Client: Which surface of the target does the binder cover? The target is a bacterial ArsR family transcriptional regulator.

Target sequence: MDQELAIEAFAALAQDSRLAIFRLLVREGPGGLPVGEISRQLSIVPSTLSGHLGVLKRARLLKSTRHKREIHYAANLGAMSDLLRFMLEDCCNGRVENCGEIVSLLKSG

Starting minibinder: SEREIIEKSIKFLKNPENRRKYKRYLERYFRRRGRRLSPEIRRAIRNTIEKIDILIEEAEESLKNGDEGFKVYAVLLFGLFFLFSNSAS

A model of the two together, with the target as the first chain:
Amino acid sequence: MDQELAIEAFAALAQDSRLAIFRLLVREGPGGLPVGEISRQLSIVPSTLSGHLGVLKRARLLKSTRHKREIHYAANLGAMSDLLRFMLEDCCNGRVENCGEIVSLLKSG
Amino acid sequence: SEREIIEKSIKFLKNPENRRKYKRYLERYFRRRGRRLSPEIRRAIRNTIEKIDILIEEAEESLKNGDEGFKVYAVLLFGLFFLFSNSAS
């Protein structure tokens, strides 16, 4: 995990449709959903959805698997854990006690 | 642990006064530092700040339910701080 990849992942999630897609897939679990089902549940036309899924996959936030003749997408929770750990370690200088609550920043500001 | 850090941070942000202070902090930094960022990243930051109240509530709900969804909200909430800190220091 590096800074550039972390920035890309943040940007991938910080968009209404992509956040909704990711949240849906987190709720569905490891099996994920086929593209058509994602399109139906979120009312996102397939061409637009394909673009969003591409952004999320390039940021390594989704896994794709082939089930017979369909592509299923699932949330990559391992990647989310790695990303979160990276952000907290960079912010906290690798120490939990140094990464106090956001309170410390607000009190000093 | 990461979960414990996130739980403490979300509990702090549940207080409306603390939430307003945090939002003002982020908005101030975005105004001063955001010009160095690409238009795409700037839109992402603006969208997240605008939704910060909803993200905090959803993060708390996810933590209470014990699901892994809290990580998405944590990335969005603390990714802002991460981005601003790296551009300054």
């Amino acid at each position: 995990m590096d800074q550039e990849l972390a920035i890309e992942a943040f940007a991938a999630l910080a968009q209404d449709s992509r956040l909704a897609i990711f949240r849906l897939l987190v709720r569905e679990g490891p099996g994920g959903l086929p593209v058509g089902e994602i399109s139906r549940q979120l009312s996102i036309v397939p061409s637009t959805l394909s673009g969003h899924l591409g952004v999320l996959k390039r940021a390594r936030l989704l896994k794709s698997t082939r089930h017979k003749r369909e592509i299923h997408y699932a949330a990559n929770l391992g990647a989310m854990s790695d990303l979160l750990r990276f952000m907290l370690e960079d912010c906290c200088n690798g120490r939990v006690e140094n990464c106090g609550e956001i309170v410390s920043l607000l009190k000093s500001g | 642990s990461e979960r414990e850090i996130i739980e403490k941070s979300i509990k702090f942000l549940k207080n409306p006064e603390n939430r307003r202070k945090y939002k003002r902090y982020l908005e101030r930094y975005f105004r001063r530092r955001g010009r160095r960022l690409s238009p795409e990243i700037r839109r992402a930051i603006r969208n997240t700040i605008e939704k910060i109240d909803i993200l905090i509530e959803e993060a708390e709900e996810s933590l209470k339910n014990g699901d892994e969804g809290f990580k998405v909200y944590a990335v969005l909430l603390f990714g802002l701080f991460f981005l601003f800190s790296n551009s300054a220091s």

Consultant: It covers a largely hydrophobic face formed by the target's N-terminal and C-terminal helices, including Phe10, Met80, Leu84 and Met87, with Asp16 and Arg23 nearby. The binder's fourth helix supplies most contacts. All structures and outcomes here are computed rather than measured, with each effect judged by comparing predicted interfaces. Every round builds on the reference, the best design so far.

Client: What happens with Ala44Ile, Leu76Met and Phe82Met in the binder?

Consultant: The set is computed to be strongly unfavorable. In the reference, Ala44 in helix 3 and Leu76 in helix 4 both touch target Phe10, while Phe82, also in helix 4, meets target Phe86 and Met87. The variant has no reliable placement, so disturbed packing is only a guess.

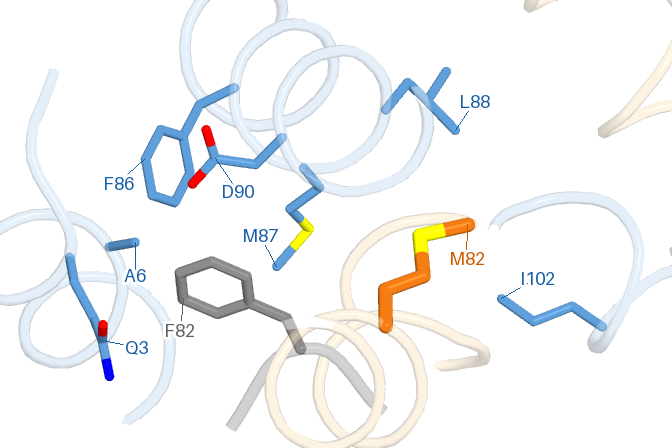
Phe82Met near target Phe86, Met87 and Asp90, with the old side chain gray, the new one orange and target residues blue. Dashes in these pictures mark polar contacts in a single prediction; the description keeps to bonds found in a majority of the models.

Client: And Leu13Ile, Lys71Asn and Phe81Met?

Consultant: These are computed to be very unfavorable, and no dependable complex emerges. Originally, Leu13 in helix 1 touches target Ile102. In helix 4, Lys71 hydrogen-bonds to target Ser81, and Phe81 rests against target Cys91 and Leu105. Any of these contacts might matter.

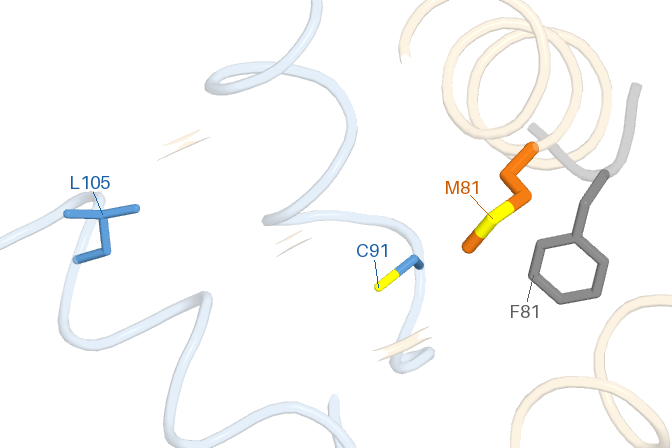
Phe81Met beside target Cys91 and Leu105.

Client: What about Lys8Phe, Glu58Tyr and Lys71Asn?

Consultant: The computed effect is sharply unfavorable, again with the binder's position uncertain. Lys8 in helix 1 has no steady partner, but tyrosine cannot keep the salt bridge from Glu58, in helix 3, to target Arg23. Asparagine at 71 may also be too short to reach target Ser81.

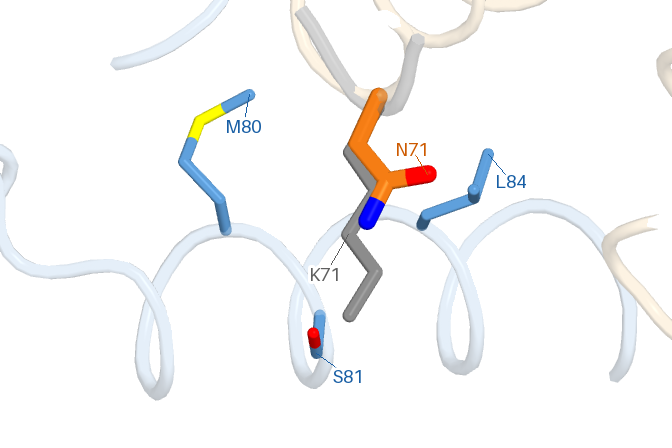
Lys71Asn with target Met80, Ser81 and Leu84.

Client: How do Ser9Arg, Leu63Ile and Ser85Arg fare?

Consultant: Together they are computed to be favorable, and all are carried into the new reference. Binder position 85, late in helix 4, goes from no steady contact to a salt bridge with target Glu101. Position 9 in helix 1 only grazes the target before and after, and position 63 in helix 3 has no regular partner. The new charge pair plausibly helps, though it is not tested alone.

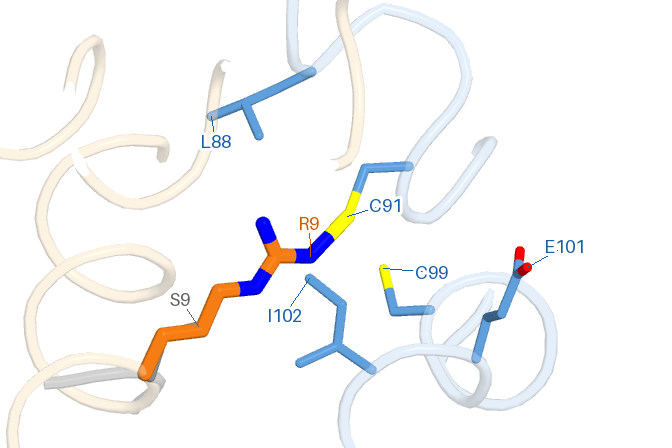
Ser9Arg near target Leu88, Cys91, Cys99, Glu101 and Ile102.

Client: What do Lys51Gln, Val75Ile and Leu83Ile do?

Consultant: They are computed to be unfavorable. Neutral Gln51 in helix 3 gives up the salt bridge to target Asp16. In helix 4, Ile75 trades target Met80 for Leu84. The binder's Leu83 touches target Ala6, Phe10, Phe86 and Met87, whereas isoleucine keeps only Phe10, perhaps because it branches closer to the backbone.

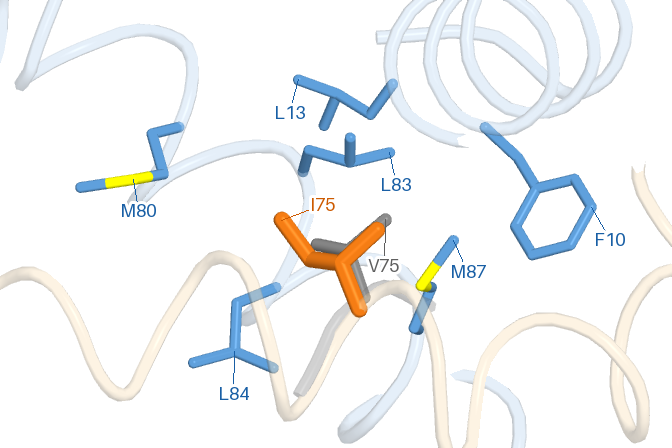
Val75Ile among target Met80, Leu83, Leu84 and Met87.

Client: And Tyr22Phe, Glu68Phe and Lys71Leu?

Consultant: That combination is computed to be highly unfavorable. Position 22 in helix 2 slips off target Leu106, while Phe68 in helix 4 touches target Leu77 just as glutamate does. Leu71 exchanges target Ser81 and Leu84 for Met80. Losing lysine's hydrogen bond may contribute.

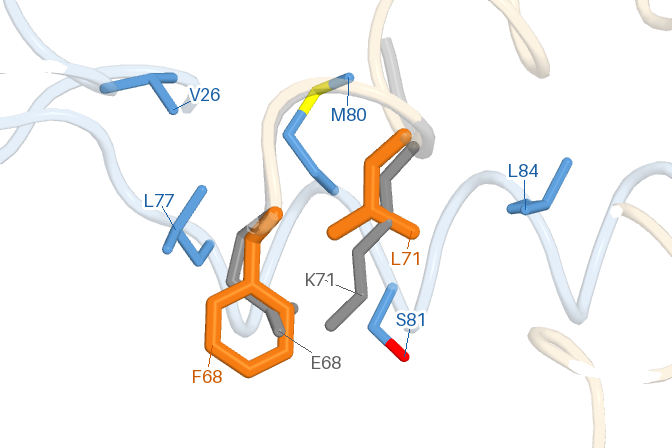
Lys71Leu and Glu68Phe near target Leu77, Met80, Ser81 and Leu84.

Client: What comes of Glu58Met, Leu76Gln and Arg85Lys?

Consultant: A strongly unfavorable change is computed. Position 58 has no steady contact here with either side chain. Gln76 keeps target Leu13 and Leu19 but loses Phe10 and Ala14, and its amide probably suits this oily patch poorly. The binder's Lys85 only brushes target Glu101, so positive charge alone does not preserve that bridge.

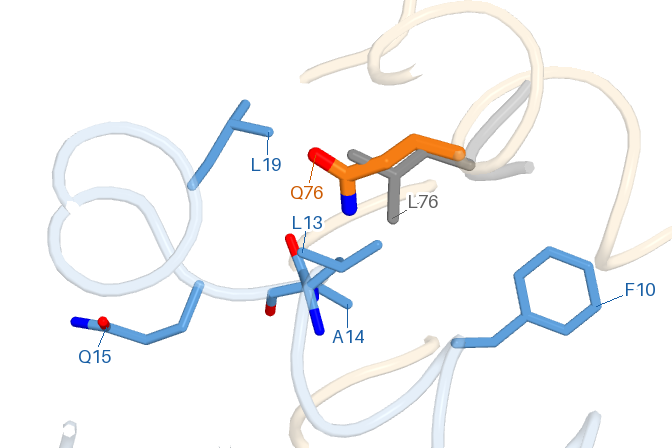
Leu76Gln beside target Phe10, Leu13, Ala14 and Leu19.

Client: How about Glu2Leu, Lys71Leu and Tyr73Ile?

Consultant: They are computed to be markedly unfavorable, and the binder shifts. Position 2 in helix 1 moves from target Leu84 to target Arg85. Leu71 touches target Met80 and Leu84 but cannot bond to Ser81, and Ile73 in helix 4 loses tyrosine's hydrogen bond to target Arg23. Those polar links may help position the helix.

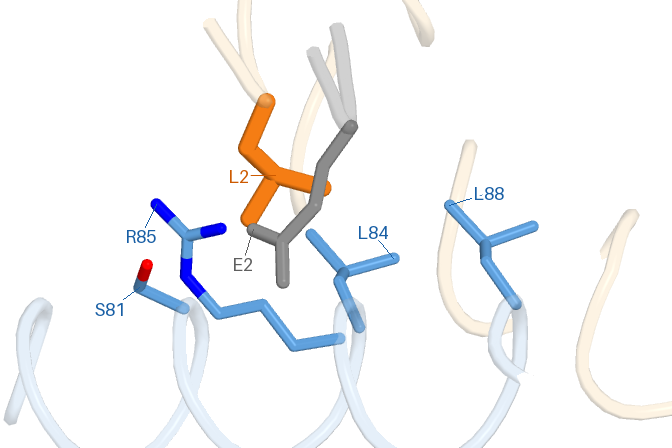
Glu2Leu near target Leu84, Arg85 and Leu88.

Client: What of Leu13Ile, Ala74Phe and Ser87Thr?

Consultant: By computation, this round is very unfavorable. Binder position 13 loses a faint contact with target Leu106, and position 87, in the tail, still skims target Gln3. Phe74 in helix 4 packs against target Leu84, Met87 and Leu88, which alanine scarcely reaches. However, binder Lys71 loses its hydrogen bond, so the ring may displace its neighbors.

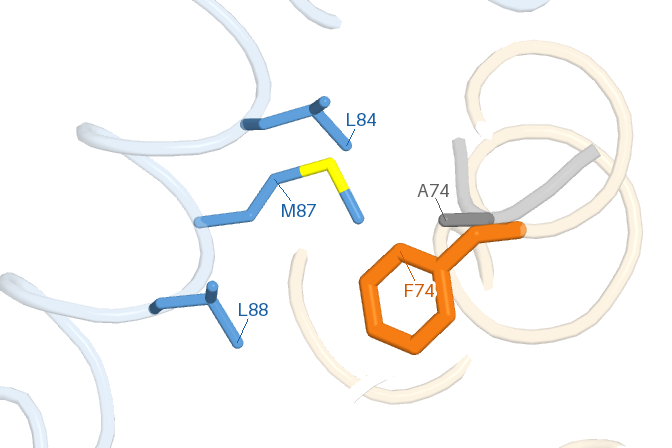
Ala74Phe against target Leu84, Met87 and Leu88.

Client: And Thr48Ile, Lys71Leu and Leu80Ala?

Consultant: These are computed to be unfavorable. Ile48 in helix 3 keeps threonine's contact with target Phe10, but Ala80 in helix 4 hardly reaches the ring that leucine covers. Leu71 again lacks the bond to target Ser81. The binder shifts and its Leu76 also leaves Phe10, so thinner packing there is a possible cause.

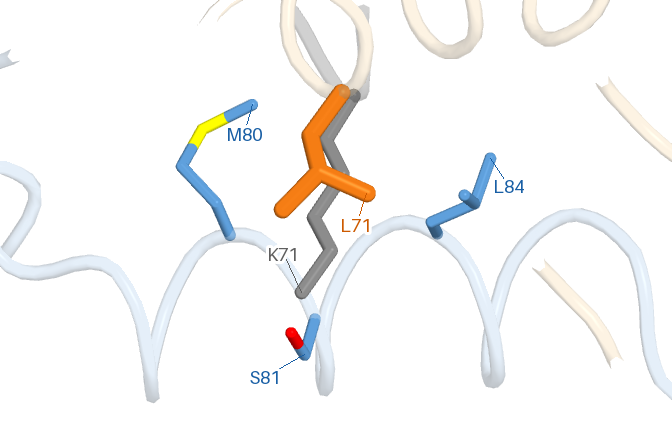
Lys71Leu beside target Met80, Ser81 and Leu84.

Client: What follows from Glu2Ile, Glu17Ile and Val75Gln?

Consultant: The outcome is computed to be heavily unfavorable. Ile2 extends its contacts from target Leu84 to Arg85 and Leu88, and position 17 in helix 2 still has no steady partner. Gln75 loses target Met80 and Met87, keeps target Leu83 and gains target Leu13. Placing a polar amide among these hydrocarbons is probably costly.

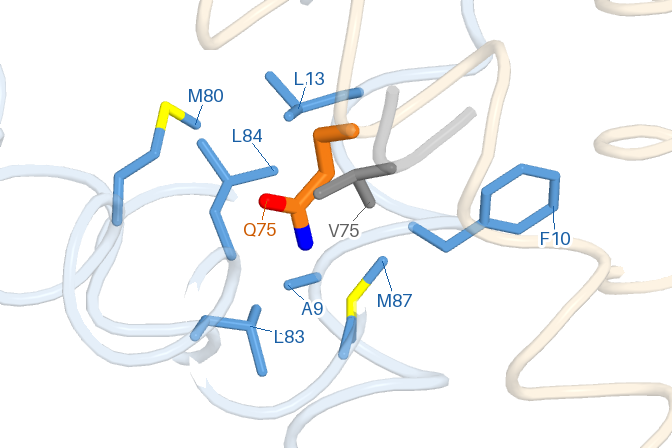
Val75Gln among target Leu13, Met80, Leu83 and Met87.

Client: What about Gly69Ile, Phe82Trp and Leu83Thr?

Consultant: They are computed to be roughly neutral, so the reference stays. The binder shifts, and Ile69 in helix 4 settles on target Val26, which glycine only grazes. Trp82 leaves target Cys91 and Ile102, hydrogen-bonds to target Asp90, and takes over Ala6, Phe86 and Met87 from binder position 83. Thr83 keeps only target Phe10. The large ring may compensate for its smaller neighbor.

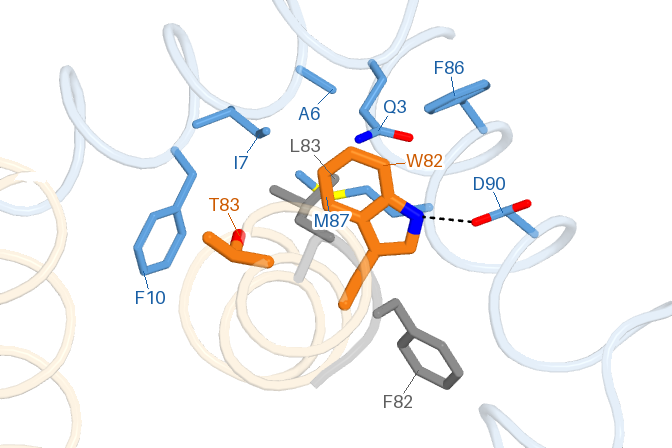
Phe82Trp and Leu83Thr near target Ala6, Phe10, Phe86, Met87 and Asp90.

Client: And Glu17Gln, Ala74Pro and Leu83Lys?

Consultant: That set is computed to be severely unfavorable, with no trustworthy arrangement to inspect. Glu17 has no steady contact to lose. Proline at 74 could distort helix 4, and Lys83 would bring a charge to the hydrophobic site around target Phe10 and Phe86.

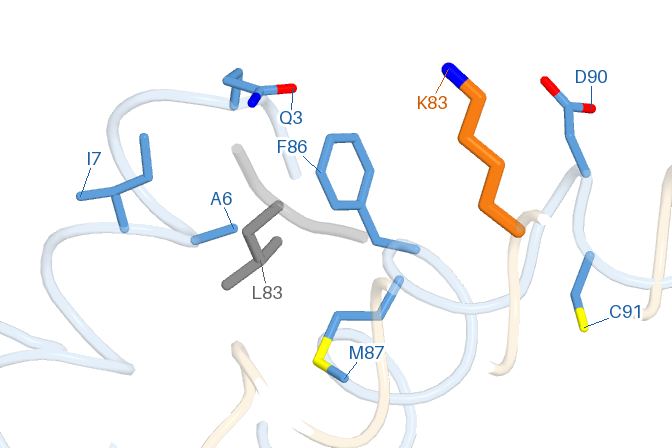
Leu83Lys, laid onto the earlier design's pose, near target Ala6, Phe86 and Met87.

Client: How do Phe12Glu, Lys71Met and Phe78Leu turn out?

Consultant: Their computed effect is unfavorable. Phe12 in helix 1 lies on target Val103 and Leu106, whereas glutamate bonds to the backbone of target Ile102 but approaches Glu101, probably repelling it. Met71 touches target Met80 and Leu84 without the Ser81 bond. Position 78 in helix 4 makes only glancing contact either way.

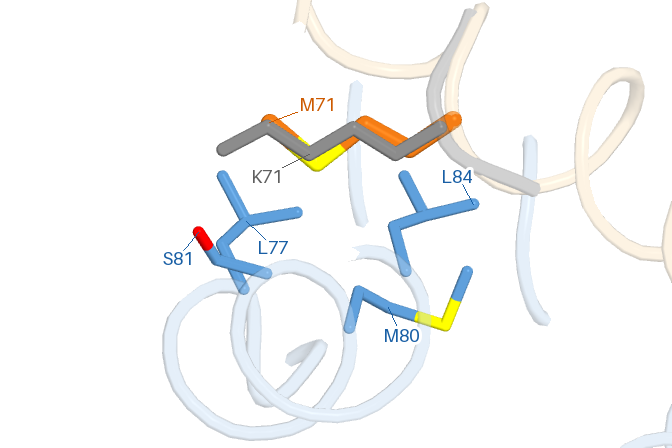
Lys71Met with target Met80, Ser81 and Leu84.

Client: What happens with Gly69Glu, Val72Ile and Leu83Phe?

Consultant: This trio is computed to be favorable, and all of it enters the reference. Glu69 forms salt bridges with target Arg23 and Arg27, which glycine cannot offer. Ile72 in helix 4 keeps target Leu13, Phe22 and Met80 while trading Leu19 for Arg23. Phe83 retains leucine's partners, and its ring may fill the space by target Phe10 and Phe86 more fully. Their separate contributions are unknown.

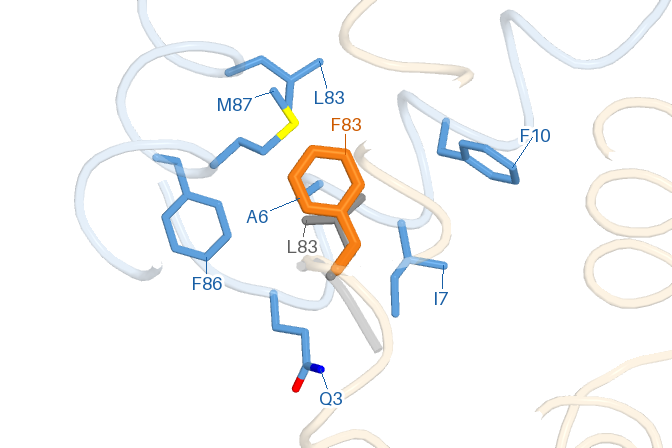
Leu83Phe among target Gln3, Ala6, Phe10, Phe86 and Met87.

Client: And Asn18Ser, Tyr22Phe and Ala44Phe?

Consultant: They are computed to be deeply unfavorable. In helix 2, Ser18 loses a faint contact with target Leu106, while Phe22 packs against it more closely. Position 44 moves from target Phe10 and Ala11 to Ala14, Gln15 and Leu19, and binder Lys51 loses its bridge to target Asp16. The ring may not fit where alanine sits.

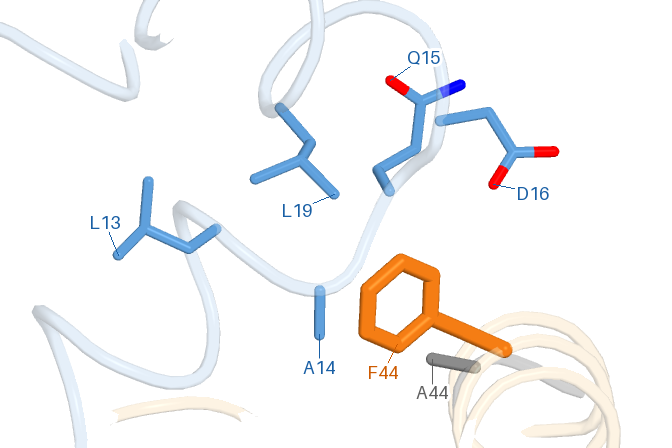
Ala44Phe, with the old binder laid onto the new pose, near target Ala14, Gln15 and Leu19.

Client: What about Ala44Gln, Lys51Gln and Glu69Ile?

Consultant: The result is computed to be strongly unfavorable. Gln44 hydrogen-bonds to the backbone of target Ala11 but leaves Phe10. Gln51 scarcely meets target Asp16, and Ile69 touches target Arg23, Val26 and Arg27 without pairing with the charges. The lost salt bridges and extra bulk at 44 could each contribute.

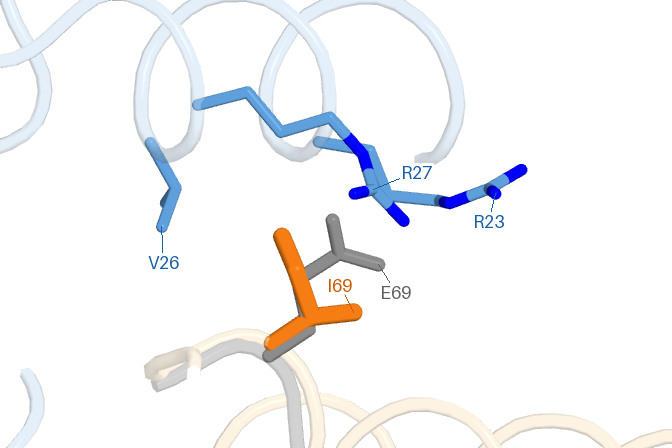
Glu69Ile beside target Arg23, Val26 and Arg27.

Client: Which design is best overall?

Consultant: It is the reference carrying Ser9Arg, Leu63Ile, Gly69Glu, Val72Ile, Leu83Phe and Ser85Arg. It is computed to be far more favorable than the start, with a confidently predicted interface.

Final sequence: SEREIIEKRIKFLKNPENRRKYKRYLERYFRRRGRRLSPEIRRAIRNTIEKIDILIEEAEESIKNGDEEFKIYAVLLFGLFFFFRNSAS

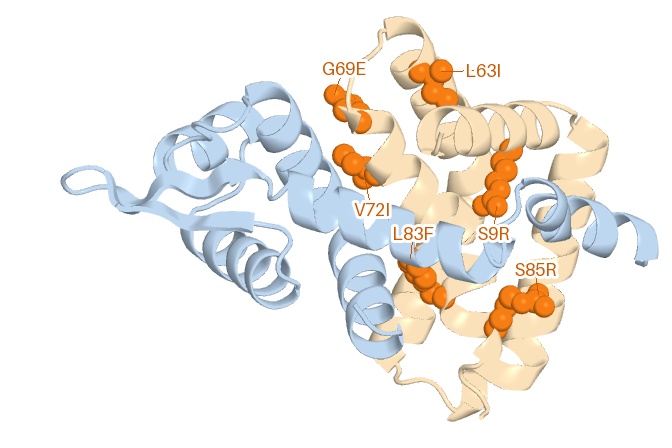
The final complex, with the target pale blue, the binder pale orange and side chains that differ from the start as orange spheres.

Client: So what does this target want from a binder?

Consultant: The predictions favor a hydrophobic helix 4 bordered by matched charges, though grouped replacements make each preference an inference. Binder Ile72, Val75, Leu76, Leu80 and Phe83 cover the patch around target Phe10, Leu13, Met80 and Met87. Binder Phe12, Phe81 and Phe82 supply rings toward the target's C-terminal end.

At the rim, the favored pairs are binder Lys51 with target Asp16, binder Glu58 with target Arg23, binder Glu69 with target Arg23 and Arg27, and binder Arg85 with target Glu101. Binder Lys71 and Tyr73 add hydrogen bonds to target Ser81 and Arg23.

The predictions argue against enlarging binder Ala44 or Ala74, replacing Lys71, making positions 75 or 76 polar, or putting an acid at 12 or lysine at 83. Extra hydrophobic contact is not enough to make a round favorable when established packing and polar links are lost.